The surface this antibody covers has three parts: an exposed strand edge near the target's N-terminus, neighbouring loops studded with leucines, and a short helix. The target is a LytTR family transcriptional regulator DNA-binding domain-containing protein from Paenibacillus.

Here is its sequence: MKLYVTKDPKNMGELITIDIHDVLYIENSERTVILHTSDGEYYPLLPTLSTFEHHMKQFDFHRLDRTNLVNMNKIKKFDEDRSLVFFQEQETKNGKYGTVSSNSKRVVKRKLKGHNKGGE

And here is our starting Fv: VH: QVQLVQSGAEVKKPGASVKVSCKASGYTFIDYDLHWVRQAPGQGLEWVGWISPYDGDTFYAQKFRGRVTMTRDTSISTAYMELSRLRSDDTAVYYCARLPYAFVPSDVDDYPWGRGTLVTVSS VL: QAVLTQPPSVSGAPGQRVTISCTGSSSKFENSDVFHWYQQLPGTAPKLLIYEVNKRPSGVPDRFSGSKSGTSASLAITGLQAEDEADYYCQSIDQSSQEVVFGGGTQLTVL

Every structure and outcome we discuss comes from comparing computed models, with nothing measured. H: and L: mark the antibody's heavy and light chains, each numbered sequentially, and target residues carry no prefix.

At the start, CDR-H3 pairs its backbone with Lys2 and Tyr4, CDR-H1 and CDR-H2 meet the helix, and the light chain gathers around Tyr4 and Leu15. Each mutant is built on, and compared with, the best design so far: the incumbent.

## Mutant 1

Predicted binding after changing H:tyrosine 54 to histidine remains comparable, so the incumbent stays. This CDR-H2 ring trades packing on the target's His54 for Ser50. Elsewhere, gains such as extra CDR-H3 packing may offset lost light-chain hydrogen bonds to Tyr4 and Leu15.

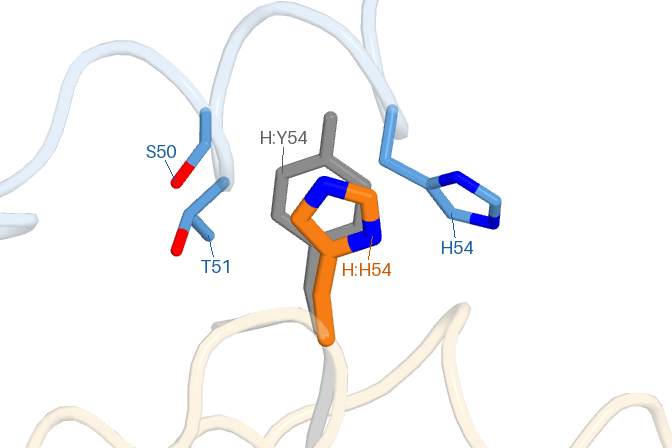
H:tyrosine 54 (gray, overlaid on the new pose) to histidine (orange), with the target's Ser50, Thr51 and His54 (blue). Throughout, dashed lines are the polar contacts of just the one model drawn; the text follows the consensus of the predictions, so the two can differ.

## Mutant 2

Our model suggests that L:lysine 28 to asparagine severely hinders recognition, and we drop it. The CDR-L1 lysine only grazes Gly13, Glu14 and Leu15, yet the mutant cannot be placed reliably. Such light contacts don't explain the loss.

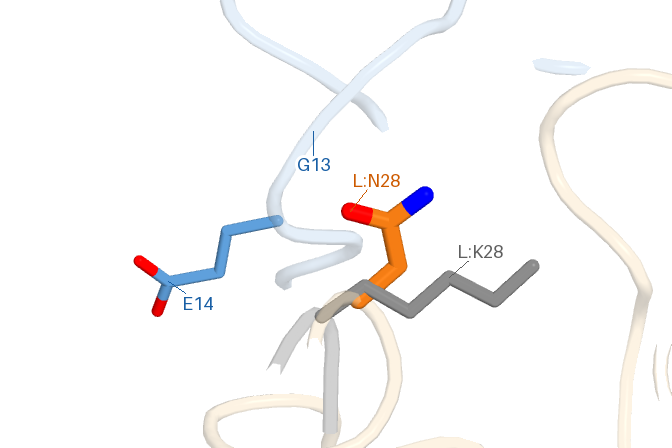
L:lysine 28 to asparagine, beside Gly13 and Glu14.

## Mutant 3

For H:tyrosine 101 to phenylalanine, computed affinity holds steady, so tyrosine stays. Where tyrosine brushes Tyr4 and Leu45, phenylalanine rests against Leu45. The hydroxyl on this CDR-H3 ring seems dispensable.

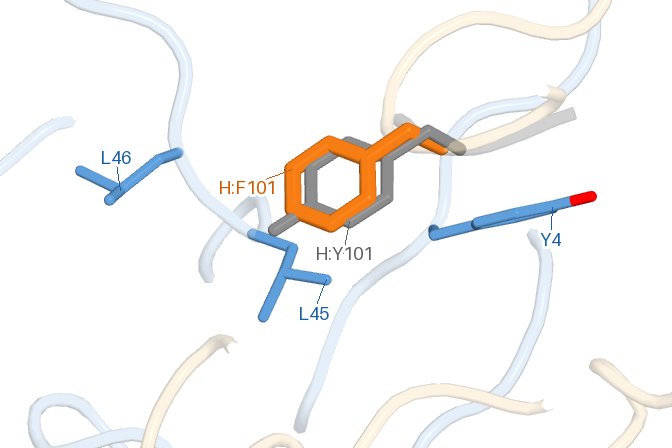
H:tyrosine 101 to phenylalanine, with Tyr4, Leu45 and Leu46.

## Mutant 4

Modelled binding after changing H:phenylalanine 103 to histidine deteriorates sharply, and we discard it. From CDR-H3, phenylalanine nestles between strand and helix, among Met1, Leu3, Phe52, His55 and Met56. Histidine yields no trustworthy complex, probably because a smaller, polar ring suits this largely greasy pocket poorly.

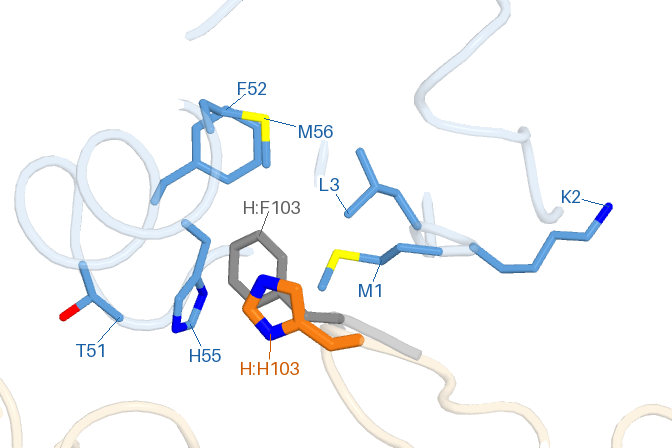
H:phenylalanine 103 to histidine, amid Met1, Leu3, Phe52, His55 and Met56.

## Mutant 5

Our model suggests that L:glutamine 98 to isoleucine hardly affects recognition, so the incumbent stands. This CDR-L3 position keeps Leu45 and adds packing on Asn11, perhaps offset by losses nearby, including L:Ser32's hydrogen bond to Leu15.

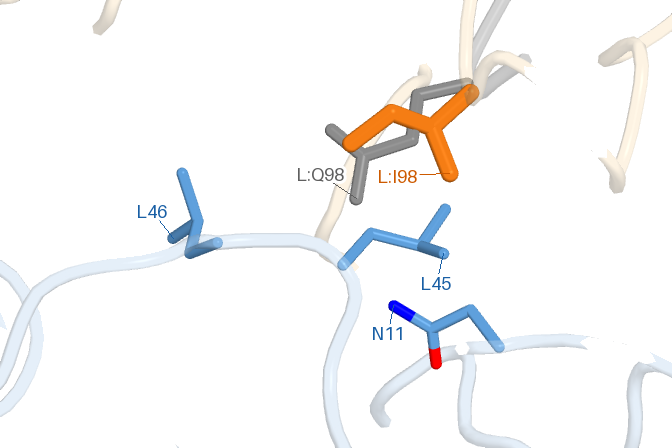
L:glutamine 98 to isoleucine, near Asn11 and Leu45.

## Mutant 6

For L:asparagine 31 to leucine, predicted affinity declines steeply, and we keep asparagine. In CDR-L1, it lies against Glu14 and hydrogen-bonds to it, whereas leucine leaves the pose uncertain. A hydrophobic side chain may be unwelcome beside that acid, or may disturb its own loop.

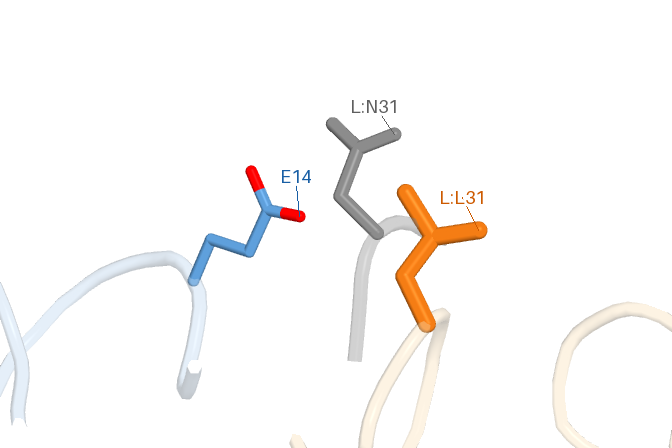
L:asparagine 31 to leucine, beside Glu14.

## Mutant 7

Computed binding after changing L:glutamine 95 to methionine remains comparable, so glutamine stays. This CDR-L3 glutamine touches Thr6, Asn11 and Leu15 and hydrogen-bonds to Gly13's backbone. Methionine retains only Leu15, suggesting that the other contacts bring little net benefit.

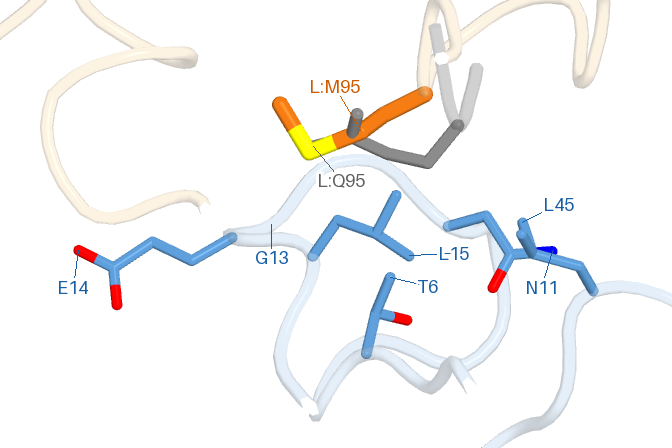
L:glutamine 95 to methionine, with Thr6, Asn11, Gly13 and Leu15.

## Mutant 8

Our model suggests that H:tyrosine 101 to valine, together with H:proline 105 to aspartate, greatly hinders recognition, and neither is kept. The tyrosine skims Tyr4 and Leu45, and the proline skims Met1. The mutant finds no convincing placement. CDR-H3 may lose its shape, but we cannot blame either mutation individually.

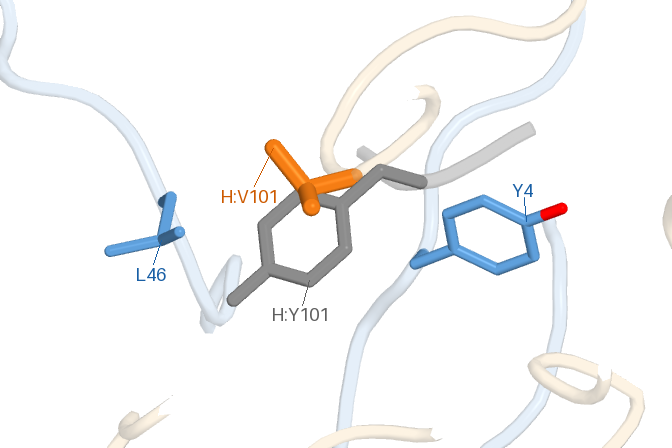
H:tyrosine 101 to valine, near Tyr4 and Leu46.

## Mutant 9

For L:glutamine 98 to arginine, predicted affinity improves, giving us a new incumbent. Arginine preserves the packing against Leu45 and adds a hydrogen bond to its backbone. A long hydrogen-bond donor suits an exposed loop carbonyl, which plausibly explains a gain that isoleucine doesn't deliver.

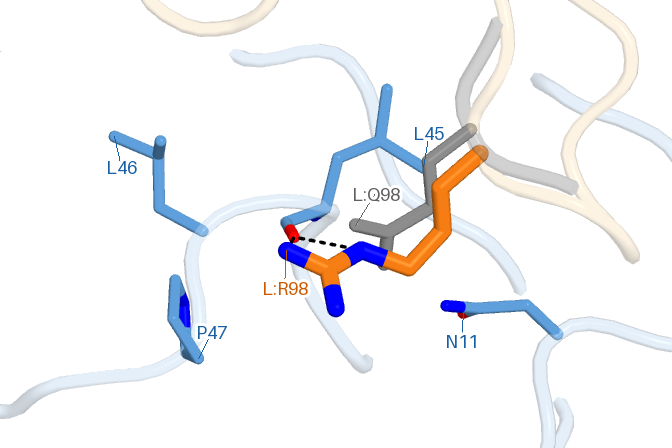
L:glutamine 98 to arginine, with Leu45, Leu46 and Pro47.

## Mutant 10

Modelled binding after changing H:serine 106 to tyrosine remains comparable, so serine stays. In this incumbent, the CDR-H3 serine scarcely reaches Met1. Tyrosine lies against Met1, Lys2 and Asp19 and hydrogen-bonds to Asp19. Notice that more contact need not mean a better design.

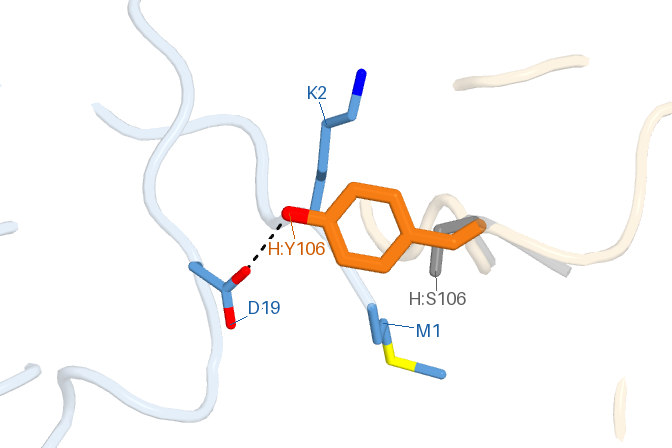
H:serine 106 to tyrosine, with Met1, Lys2 and Asp19.

## Mutant 11

Our model suggests that L:glutamine 95 to alanine enhances recognition, and we carry it forward. Alanine keeps Leu15 while giving up Thr6, Asn11 and the Gly13 hydrogen bond. Methionine does the same without benefit, so small size is the likely advantage.

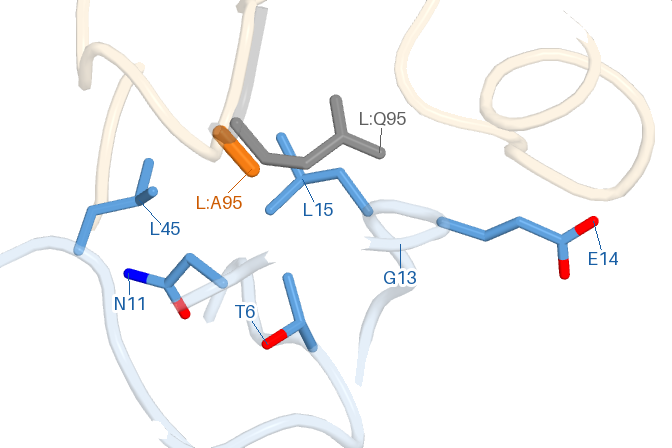
L:glutamine 95 to alanine, with Thr6, Asn11, Gly13 and Leu15.

## Mutant 12

For H:serine 106 to threonine plus L:serine 27 to threonine, expected affinity holds steady, and we adopt neither. H:Ser106, now hydrogen-bonded to Met1's backbone, gives way to a threonine resting on Met1 and Lys2. The light-chain position merely brushes Glu14 either way.

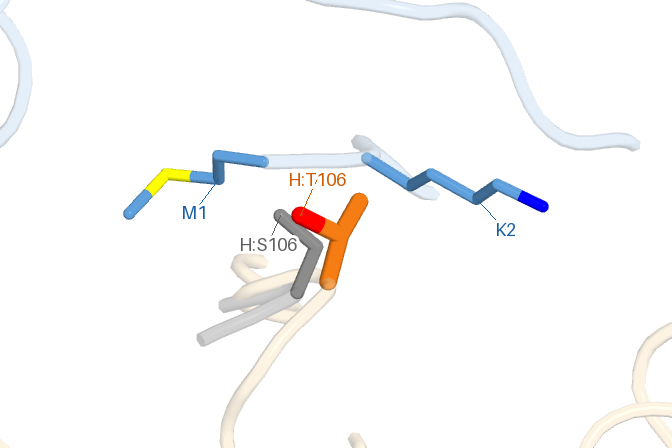
H:serine 106 to threonine, beside Met1 and Lys2.

## Mutant 13

Predicted binding after changing L:aspartate 33 to asparagine remains comparable, leaving the incumbent in place. A glancing contact with Leu15 becomes a hydrogen bond to Thr17, which may simply replace a bond to water.

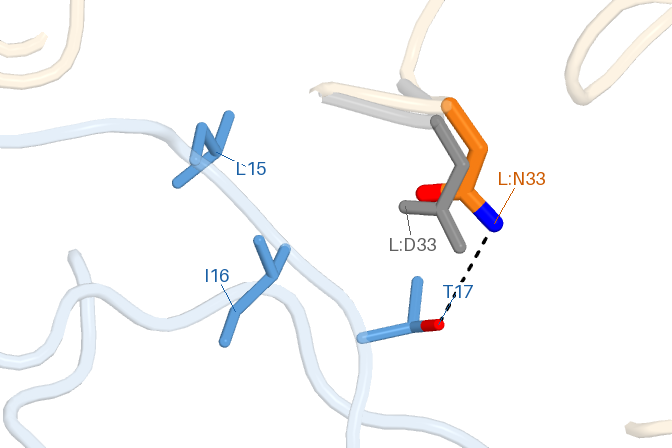
L:aspartate 33 to asparagine, along Leu15, Ile16 and Thr17.

## Mutant 14

Our model suggests that H:tyrosine 101 to histidine hinders recognition, so we decline it. Tyrosine by now leans on Leu45 and Leu46, while histidine only grazes Tyr4. H:Ile30 also loses its backbone hydrogen bond to His54. Given phenylalanine's result, these leucines seem to prefer a larger, less polar ring.

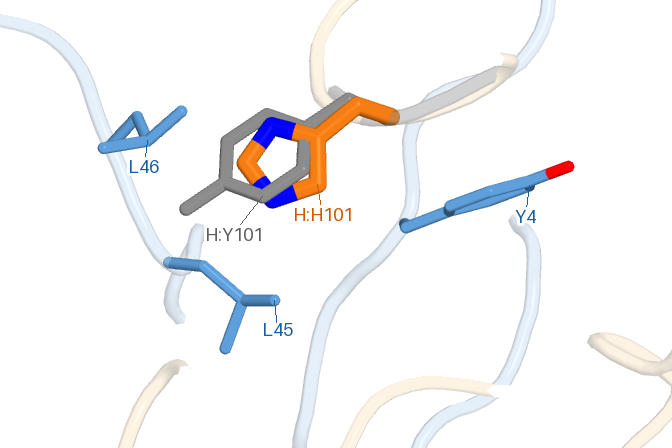
H:tyrosine 101 to histidine, with Tyr4, Leu45 and Leu46.

## Mutant 15

For L:glutamate 30 to glycine, computed affinity holds steady, and glutamate stays. Both residues make only marginal contact with Glu14. Meanwhile, L:Ala95 picks up Asn11, and L:Asn31 loses its packing and hydrogen bond with Glu14. Losing those contacts is therefore unlikely to be the whole story in mutant 6.

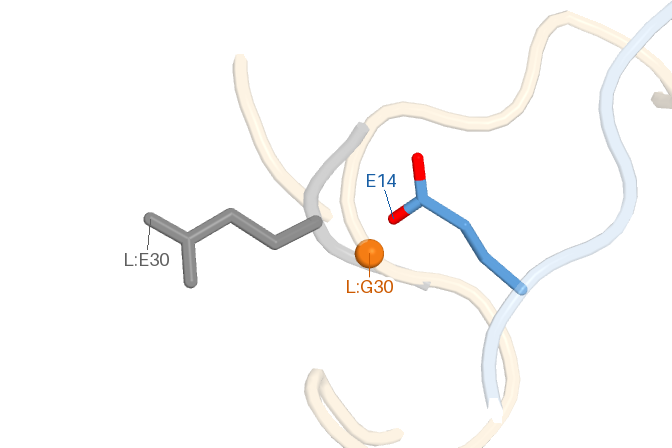
L:glutamate 30 to glycine, near Glu14.

## Mutant 16

Modelled binding after changing H:aspartate 33 to phenylalanine and H:proline 100 to leucine improves, and both join the incumbent. In CDR-H1, an acid that hardly reaches Leu46 becomes a ring packed against Leu46, Thr51 and His55. H:Leu100, like the proline, only skims Tyr4, while H:Val104 gains packing on Lys2. Covering a leucine with an aromatic ring is an attractive explanation, but neither mutation is tested alone.

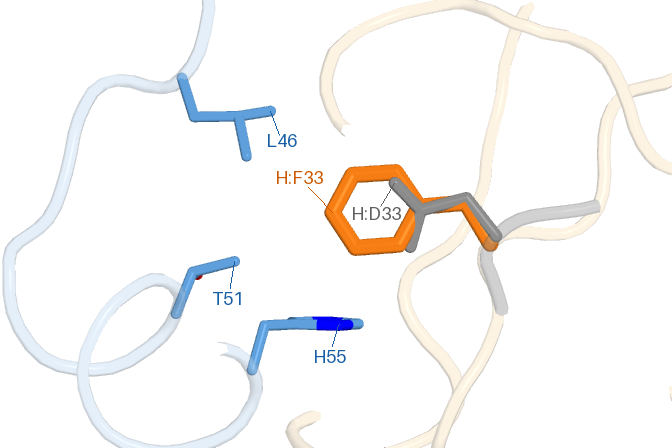
H:aspartate 33 to phenylalanine, with Leu46, Thr51 and His55.

## Mutant 17

Our model suggests that L:alanine 95 to serine leaves recognition much the same, so alanine stays. Serine retains Leu15 and adds hydrogen bonds to the backbones of Asn11 and Gly13. Again, size appears to matter more here than polar contacts.

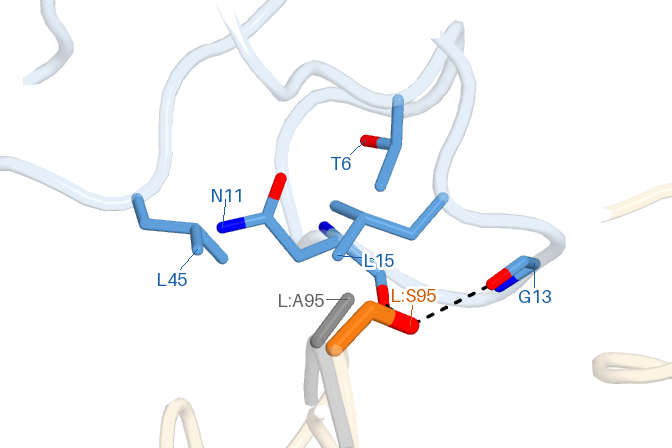
L:alanine 95 to serine, with Asn11, Gly13 and Leu15.

## What this target wants

The best design in the series is mutant 16, combining L:Arg98, L:Ala95, H:Phe33 and H:Leu100. It ranks far above the start in predicted binding, with a confidently modelled interface.

Here is its sequence: VH: QVQLVQSGAEVKKPGASVKVSCKASGYTFIDYFLHWVRQAPGQGLEWVGWISPYDGDTFYAQKFRGRVTMTRDTSISTAYMELSRLRSDDTAVYYCARLLYAFVPSDVDDYPWGRGTLVTVSS VL: QAVLTQPPSVSGAPGQRVTISCTGSSSKFENSDVFHWYQQLPGTAPKLLIYEVNKRPSGVPDRFSGSKSGTSASLAITGLQAEDEADYYCQSIDASSREVVFGGGTQLTVL

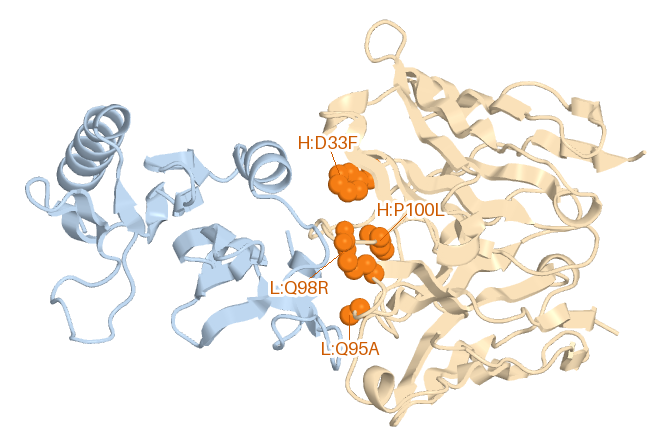
The whole final complex, with the target pale blue, the binder pale orange and side chains that differ from the start as orange spheres.

The predictions favor a CDR-H3 that pairs with the target's strand through the backbones of H:Ala102 and H:Val104, and fills the pocket between strand and helix with H:Phe103. Against Leu45 and Leu46, they favor tyrosine or phenylalanine at H:101. They also favor H:Phe33, beside the helix, and H:Leu100 as a pair.

On the light chain, L:Val34 and L:Ile93 cover Tyr4 and Leu15, while L:Glu52 bonds to Tyr4 and forms a salt bridge with Lys2. Here the models prefer alanine or serine at L:95, and an arginine at L:98 that reaches Leu45's backbone.

They advise against histidine at H:101 or H:103, asparagine at L:28, leucine at L:31, and H:Val101 combined with H:Asp105. Extra hydrogen bonds at the rim, to Thr17 or Asp19, bring no predicted gain.